Tuning an antibody Fv against an HMA domain

The starting design is an antibody Fv whose binding loops sit across two helices and the neighbouring loops of the target, an HMA domain-containing protein from Archaeoglobales.

Target: MKVRLELSGLSCGGCIGVVKATLENAGAKVEKITLKEVEIEIEGDVEKYLKAIKEVGYDAKLKGKS

Starting design: VH: QVQLQQSGAEVKKPGESLKISCEASGYTFTSYAIGWVRQMPGKGLEWMGIIFPKLGFARYSPPFQGQVTITADRSITTAYLEWSSLKASDTAMYYCARLDHGKPDFRFDPWGQGTLVTVSS VL: DIQMTQSPDSLAVSLGERATINCESSQTLLDVDGKNNELAWYQQKPGQPPKLLISWGSTRASGVPDRFSGSGSGTSFTLTISSLQAEDVAVYYCQQLNSLDFTFGQGTRLEIK

Structure prediction before any mutation:
């Protein structure tokens, strides 16, 4: 299923790289990512991915599902 | 005081394994990443890869993917760079450096003092 | 990956004169907001690890003398030493931080003329 997460605490392209790598490590397929938002394809509960982003020093909220 | 203390110089033969270390102190180890940089004799700096100790995963520059393994041990605040079978072309100085990836000033600081690895018959 | 190219490969400058080192990237290093250049400069003296001089293209690190300055944007960046001192003899590297493959330029060797 595809979900959109609102991102905060990112200030650079390197930060985007960190978030992307973190989500991939947790098992997500990253479709699009910006400083403000990421679209991922996941299986199971979105909380796993939100927690992973927080653990590397950023923040995320569920924005929508499709 | 934030410090990265690397293990001492190594002299090895081709085909031997090696694991060198980068011990961190003076900060919360799991809040930062550790990168590794190679400098072959008389050559420039080469990015090798990075580890995120909180989640325990690494990412590699393409030339080093499958050539080395980067790990970390959170209990002793130490990152590692490992070869399963050294080659003479692995002769180089190896540096670790800390990345503050959660701050606006995304930068590598500090750096370890370096570990010289010499691989020869 | 993002390729970083420095020029010149080596440079000889008289004490007290201006030294200029250039760095070009194969892709823009501006962040997605078009505000911040994700480029760092390092100094490496013989037998020492690299030392951070400049972050974000132009921000001096703590303790770095103000004769060091970084400028440029996008794909073209310059490190300037306004009045060369003897202790500035080193190799200088640029590094991009726009992607997780944090590539360096090949280095520029600076010597006293």
């Amino acid at each position: 299923m595809k979900v959109r997460l609102e991102l905060s605490g990112l200030s650079c392209g390197g930060c985007i790289g960190v978030v992307k790598a973190t989500l991939e490590n947790a098992g997500a397929k990253v479709e699009k990512i910006t400083l403000k938002e990421v679209e991922i394809e996941i299986e199971g509960d979105v909380e796993k991915y939100l927690k992973a982003i927080k653990e590397v020093g950023y923040d995320a909220k569920l924005k929508g599902k499709s | 005081q934030v410090q990265l203390q690397q293990s001492g110089a190594e002299v090895k033969k081709p085909g031997e394994s090696l694991k060198i270390s980068c011990e961190a102190s003076g900060y919360t180890f799991t809040s930062y990443a550790i990168g590794w940089v190679r400098q072959m004799p008389g050559k420039g700096l080469e990015w090798m890869g990075i580890i995120f100790p909180k989640l325990g995963f690494a990412r590699y520059s393409p030339p080093f993917q499958g050539q080395v393994t980067i790990t970390a041990d959170r209990s002793i605040t130490t990152a590692y760079l490992e070869w399963s079978s050294l080659k003479a072309s692995d002769t180089a100085m190896y540096y670790c450096a800390r990345l503050d990836h959660g701050k606006p000033d995304f930068r590598f600081d500090p750096w370890g003092q370096g570990t010289l690895v010499t691989v020869s018959s | 990956d993002i390729q970083m190219t420095q020029s010149p490969d080596s440079l000889a400058v008289s004490l007290g004169e201006r030294a200029t080192i250039n760095c070009e990237s194969s892709q823009t290093l501006l962040d997605v907001d078009g505000k911040n250049n994700e480029l760092a400069w390092y100094q490496q003296k013989p037998g020492q690890p690299p030392k951070l001089l400049i972050s974000w293209g132009s921000t001096r690190a703590s303790g770095v003398p103000d004769r060091f300055s970084g400028s440029g944007s996008g794909t073209s960046f310059t490190l300037t030493i306004s009045s060369l001192q003897a202790e500035d003899v080193a190799v200088y590297y640029c590094q991009q931080l726009n992607s997780l493959d944090f590539t360096f330029g090949q280095g520029t060797r600076l010597e006293i003329k």

All structures and outcomes here are predictions from a structural model, plausible but never measured. Binder residues carry H: or L: for the heavy or light chain and are numbered sequentially along each; unprefixed residues are the target's.

In the middle, H:Phe106 lies against Cys12, Gly14, Cys15 and Val18, with H:Phe52 and L:Leu100 also meeting Val18. CDR-H2 covers the far end of that helix and reaches Glu55 and Val56 on the other. H:His101 hydrogen-bonds to Val56 and Tyr58, and the light chain gathers around Cys12 and Gly13. Each variant is built on the best design so far, the current lead, and compared with it.

We begin with H:F57I, where the phenylalanine rests on helical Ala21, Thr22 and Asn25. In this model, the edit appears to leave the binder far worse at binding the target. No reliable pose emerges. Isoleucine, shorter and branched near the backbone, may be unable to stretch along this patch.

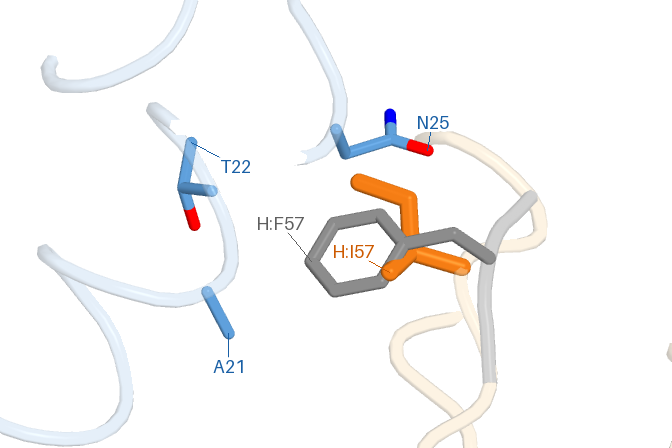
H:F57I laid onto the earlier design's pose, with the old side chain gray, the new one orange and target Ala21, Thr22 and Asn25 blue. Each close-up shows one of several predicted models, with close polar atoms joined by dashes; the text counts only contacts that most of the models share.

H:L55H replaces a leucine that touches Glu55 and Val56. It is a large predicted loss for binding. The model cannot place the binder with confidence; perhaps a flat, rigid ring fits poorly where leucine sits against the helix.

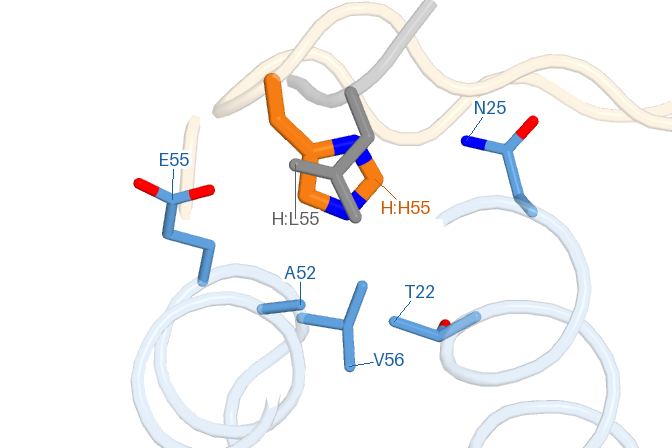
H:L55H with target Thr22, Asn25, Ala52, Glu55 and Val56.

H:L55I changes the same leucine, while H:F106T replaces the ring over Cys12, Gly14, Cys15 and Val18. The pair is predicted to fall far short of the current lead. The pose becomes uncertain. Removing the central ring probably uncovers nonpolar surface, but either edit could be responsible.

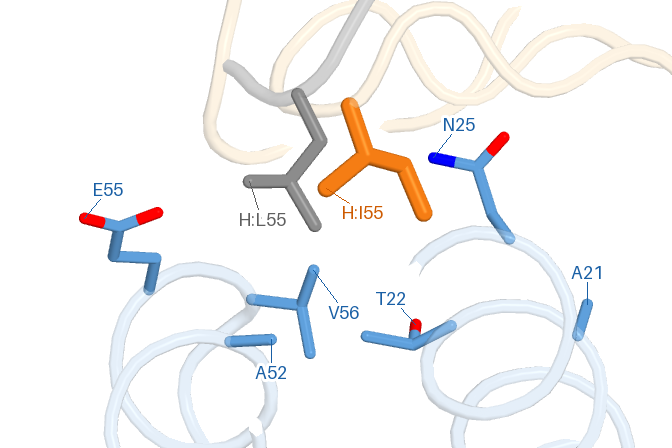
H:L55I with target Ala21, Thr22, Asn25, Ala52, Glu55 and Val56.

H:F52V and L:L97E alter a ring on Val18 and a leucine whose backbone hydrogen-bonds to that of Gly14. In the model, they appear to make binding much weaker. There is no dependable complex to inspect. Valine may fail to reach Val18, or glutamate may bring an unpaired charge to the interface.

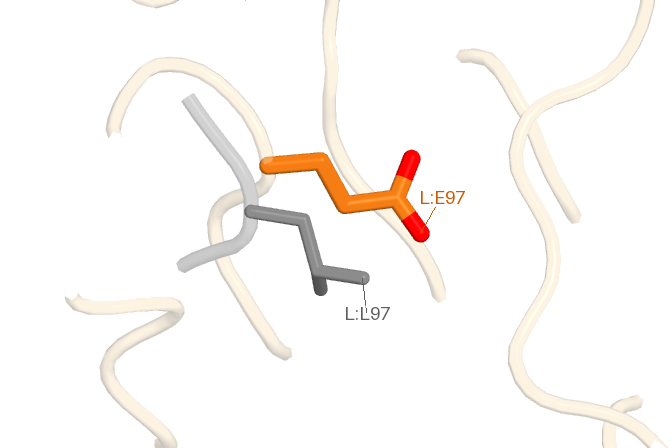
L:L97E, with no target residue near enough to draw.

H:F57Q and H:F106V replace the ring on Ala21, Thr22 and Asn25 and the ring over the cysteines. Together they are a heavy loss for predicted binding. Again no pose can be trusted. Both edits reduce nonpolar surface, a plausible cost that we cannot divide between them.

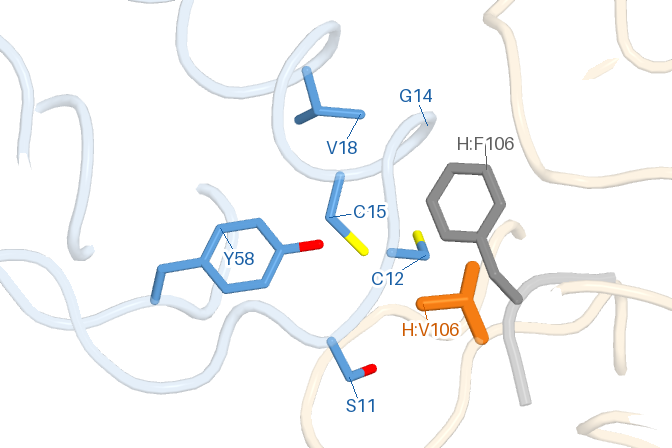
H:F106V with target Ser11, Cys12, Gly14, Cys15, Val18 and Tyr58.

L:V32L and L:L97Y change the valine on Ile16 and Leu35 and the leucine bonded to Gly14. This variant is expected to underperform the current lead by a wide margin. L:Leu32 keeps both partners, but L:Tyr97 only grazes Gly14, without the backbone bond. H:Arg59 also leaves Ala21 while H:His101 gains Val18, suggesting that the added bulk shifts how the Fv sits.

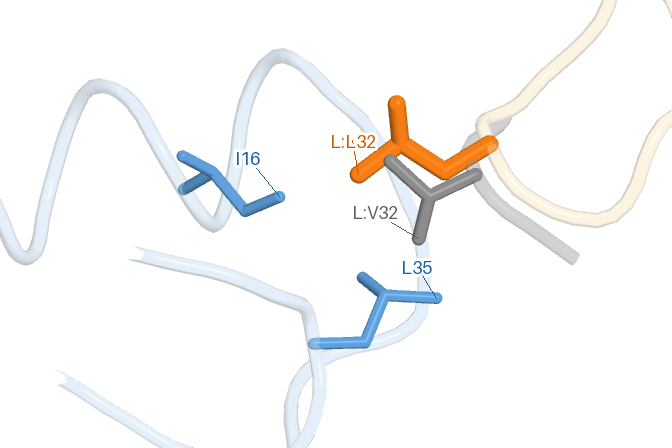
L:V32L with target Ile16 and Leu35.

H:D105L replaces an aspartate with no lasting target contact, and L:V32P replaces the valine on Ile16 and Leu35. In this model, the pair appears to improve binding, and it becomes the current lead. L:Pro32 touches the same residues and H:Leu105 still has no steady partner, so contacts do not explain the gain. Either edit might help its loop hold a useful shape.

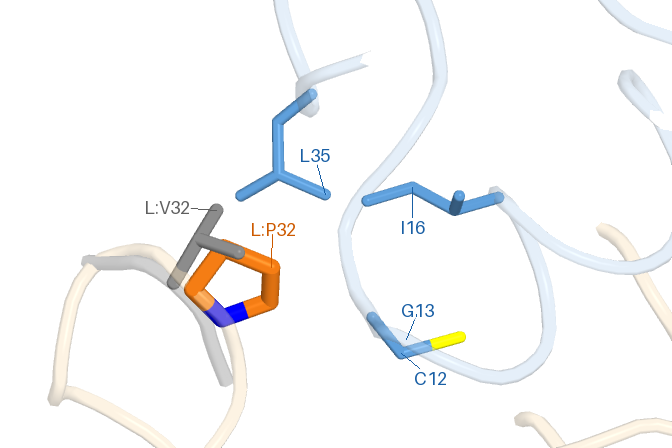
L:V32P with target Cys12, Gly13, Ile16 and Leu35.

H:F57M exchanges the ring on Ala21, Thr22 and Asn25 for methionine. It is a predicted gain for binding and is carried forward. Methionine keeps those partners, and its long, unbranched chain probably follows the helix more easily than phenylalanine or isoleucine. Elsewhere, H:His101 reaches Val18, L:Pro32 trades Ile16 for Cys12, and L:Asp31 takes over from L:Glu38 in bonding to the Gly13 backbone.

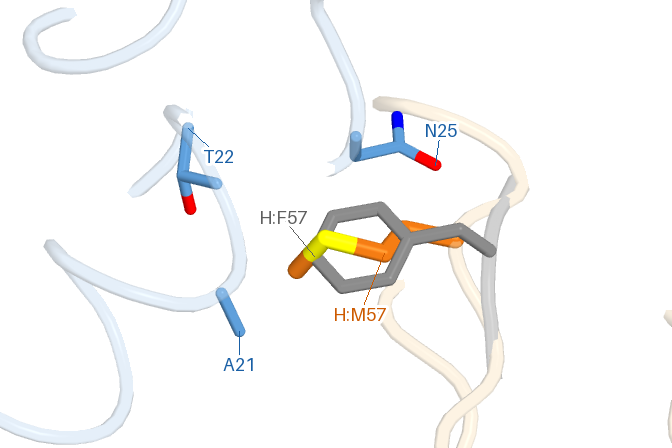
H:F57M with target Ala21, Thr22 and Asn25.

H:G102M adds a side chain where glycine skims Val56, Gly57 and Tyr58, and L:L100S shortens the leucine on Gly17 and Val18. The variant is predicted to trail the current lead badly. H:Met102 meets Gly57, but L:Ser100 retains only Gly17. Among other shifts, H:Arg59 swaps its bond to Ala21 for a salt bridge with Glu24. Uncovering Val18 is a likely cost, though it is not tested alone.

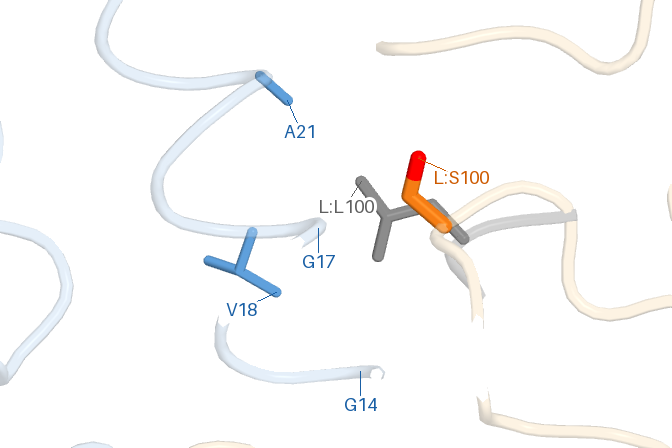
L:L100S with target Gly14, Gly17, Val18 and Ala21.

L:L97F and L:N98Y enlarge two residues that only brush the target in the current lead, the first at Gly14 and the second at Gly13 and Gly14. Modelled binding appears far worse. Both new residues form backbone hydrogen bonds with Gly14, and L:Phe97 meets Cys12. L:Asp31 and L:Pro32 lose Cys12, however, and the Gly13 bond returns to L:Glu38. The rings may crowd CDR-L1, a reminder that new contacts need not mean a better fit.

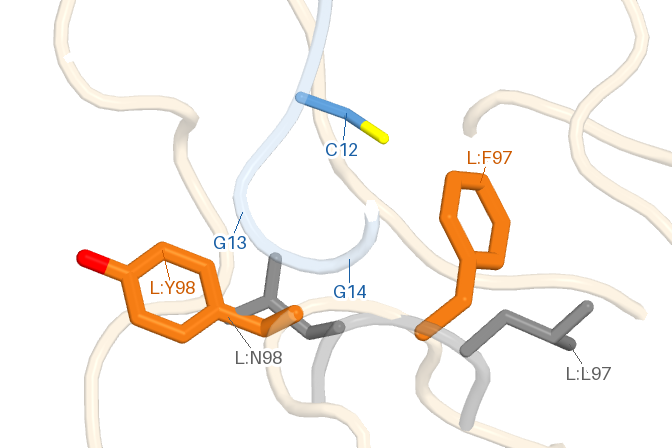
L:L97F and L:N98Y with target Cys12, Gly13 and Gly14.

H:P104G removes a proline in faint contact with Ser11 and Cys12. It is predicted to be about neutral for binding and is not kept. Glycine lightly touches those residues and Cys15, while H:His101 loses Val18. The proline ring seems to contribute little at this edge.

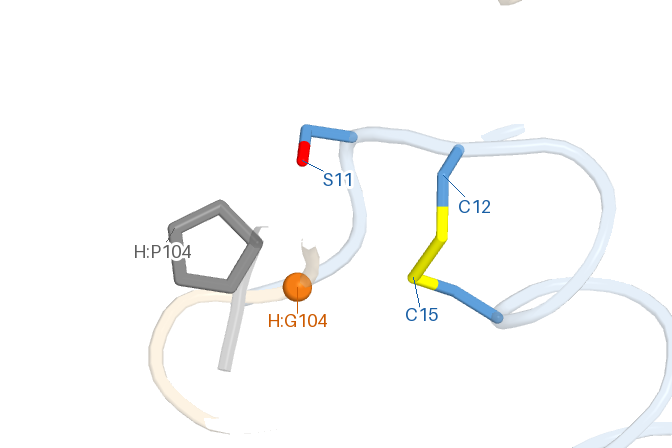
H:P104G with target Ser11, Cys12 and Cys15.

H:F106W enlarges the ring on Cys12, Gly14, Cys15 and Val18. Against the current lead, it is computed to perform far worse. Tryptophan keeps the same partners, but H:His101 loses Val18 and L:Asp31 loses Cys12 and Gly13, as L:Pro32 regains Ile16 and L:Glu38 regains Gly13. The larger ring probably exceeds the available space and displaces its neighbours.

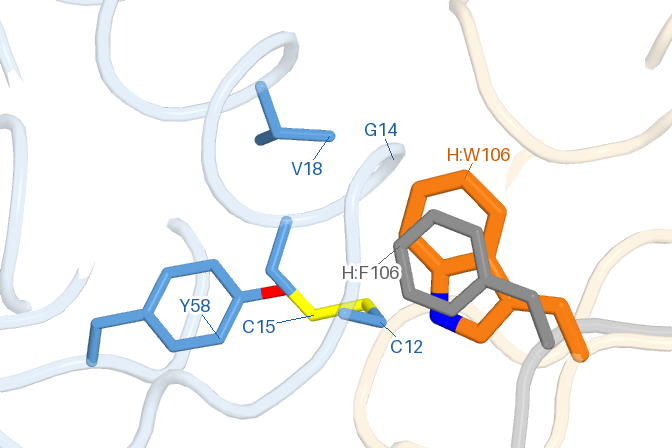
H:F106W with target Cys12, Gly14, Cys15, Val18 and Tyr58.

H:L55H and H:F106V change the leucine now on Thr22, Glu55 and Val56, together with that central ring. In this model, they appear to leave a much poorer binder. No convincing pose is found. The histidine edit does this alone, so we learn little about the valine.

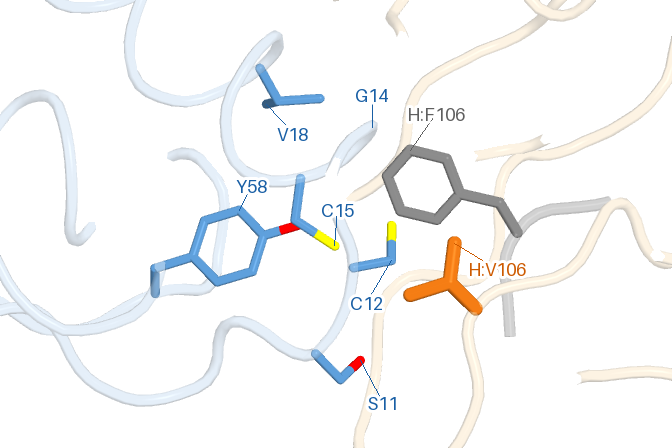
H:F106V with target Ser11, Cys12, Gly14, Cys15, Val18 and Tyr58.

H:F52T puts threonine in place of the ring on Val18. It is a large loss for predicted binding. The binder's placement becomes unreliable, as in the variant with valine here. A short, branched side chain probably cannot cover Val18.

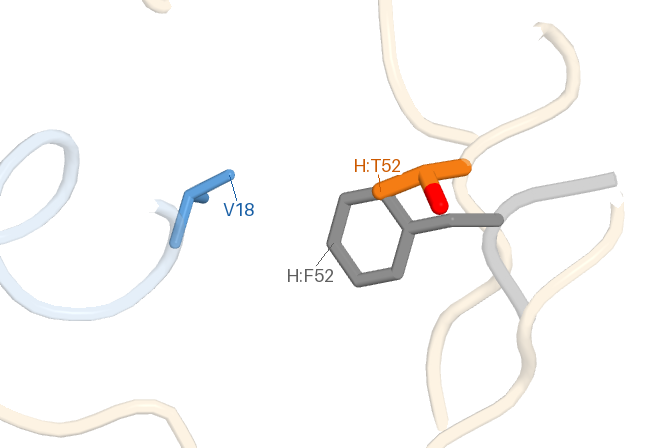
H:F52T with target Val18.

H:K54V replaces a lysine lying against Glu55, and H:G102R replaces the glycine skimming Val56, Gly57 and Tyr58. The pair is predicted to outperform the current lead and takes its place. H:Val54 touches both Glu55 and Val56, and H:Arg102 rests on Gly57. In the light chain, L:Pro32 and L:Glu38 engage Gly13 as L:Asp31 lets go. Fuller coverage of the helix end at Val56 may explain the gain, but neither edit can be credited alone.

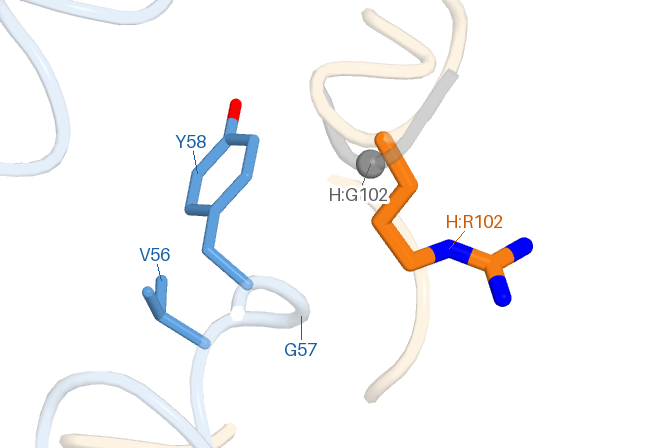
H:G102R with target Val56, Gly57 and Tyr58.

H:P104S and L:D31Q alter a proline whose backbone now bonds to Ser11 and an aspartate just within reach of Ser11 and Cys12. In this model, binding appears no better or worse, so the current lead stays. H:Ser104 hydrogen-bonds to the backbones of Gly9 and Ser11, and L:Gln31 meets Cys12. Those additions may be offset by lost packing, of H:His101 against Val18 and Val56 and of L:Pro32 against Gly13.

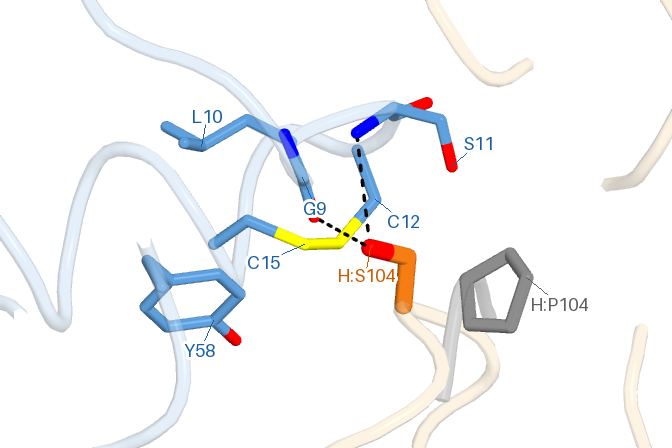
H:P104S with target Gly9, Leu10, Ser11, Cys12, Cys15 and Tyr58.

H:F52L exchanges the ring on Val18 for leucine. It is a predicted loss for binding, though a milder one than with threonine. Leucine touches Val56 instead of Val18, which suggests that this position needs the ring's reach and shape as well as its nonpolar character.

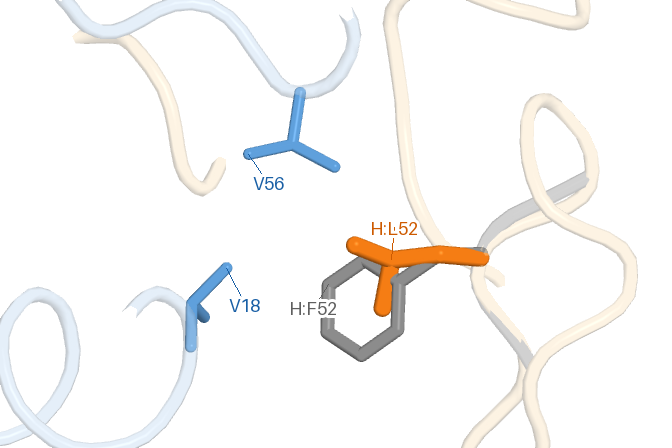
H:F52L with target Val18 and Val56.

H:L55R replaces the leucine on Thr22, Glu55 and Val56. It is predicted to roughly match the current lead and is not adopted. Arginine lies against Ala52 and Val56, hydrogen-bonds to Asn25 and forms a salt bridge with Glu55. H:Arg59 also pairs with Glu24, while H:His101 loses its packing against Val56. Arginine's flexible stem can probably stand in for leucine, with the new polar bonds merely repaying the cost of shedding water.

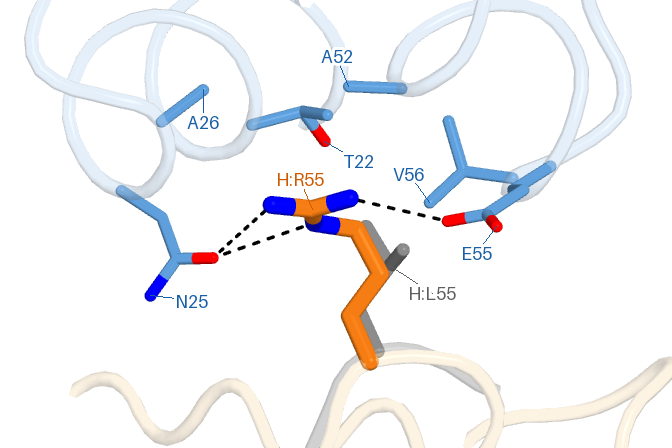
H:L55R with target Thr22, Asn25, Ala26, Ala52, Glu55 and Val56.

The best design overall carries H:K54V, H:F57M, H:G102R, H:D105L and L:V32P. It is predicted to bind far better than the start, and its interface is modelled with confidence.

Final design: VH: QVQLQQSGAEVKKPGESLKISCEASGYTFTSYAIGWVRQMPGKGLEWMGIIFPVLGMARYSPPFQGQVTITADRSITTAYLEWSSLKASDTAMYYCARLDHRKPLFRFDPWGQGTLVTVSS VL: DIQMTQSPDSLAVSLGERATINCESSQTLLDPDGKNNELAWYQQKPGQPPKLLISWGSTRASGVPDRFSGSGSGTSFTLTISSLQAEDVAVYYCQQLNSLDFTFGQGTRLEIK

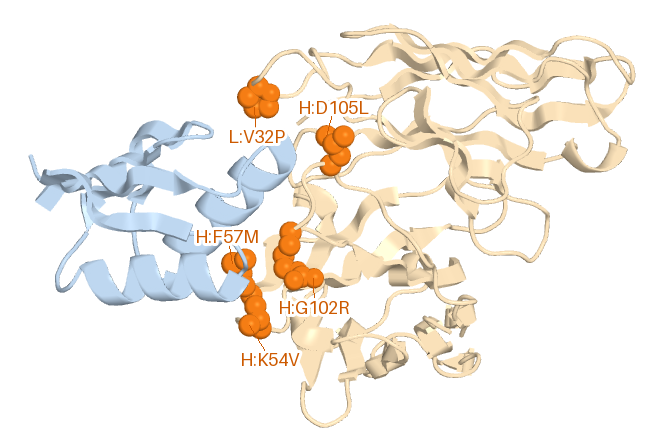
The final complex, with the target pale blue, the binder pale orange and the side chains that differ from the start as orange spheres.

The predictions favor close nonpolar cover of the target from Cys12 to Val18. That means phenylalanine at H:52 and H:106, and probably leucine at L:100. Further along, they prefer flexible methionine at H:57 over Ala21, Thr22 and Asn25, and accept leucine or arginine at H:55. Hydrogen bonds from H:Arg59, H:His101 and L:Glu38 to the target backbone surround this core. H:Val54 with H:Arg102, and H:Leu105 with L:Pro32, are favored as pairs, while H:104 tolerates small replacements.

The same predictions argue against shrinking H:Phe52, against tryptophan and probably small residues at H:106, and against isoleucine at H:57 or histidine at H:55. Aromatic rings at L:97 also look risky, though they appear only alongside other edits. Extra hydrogen bonds and salt bridges at the rim bring no predicted benefit in these variants, so the fit around Val18 and the cysteines comes first.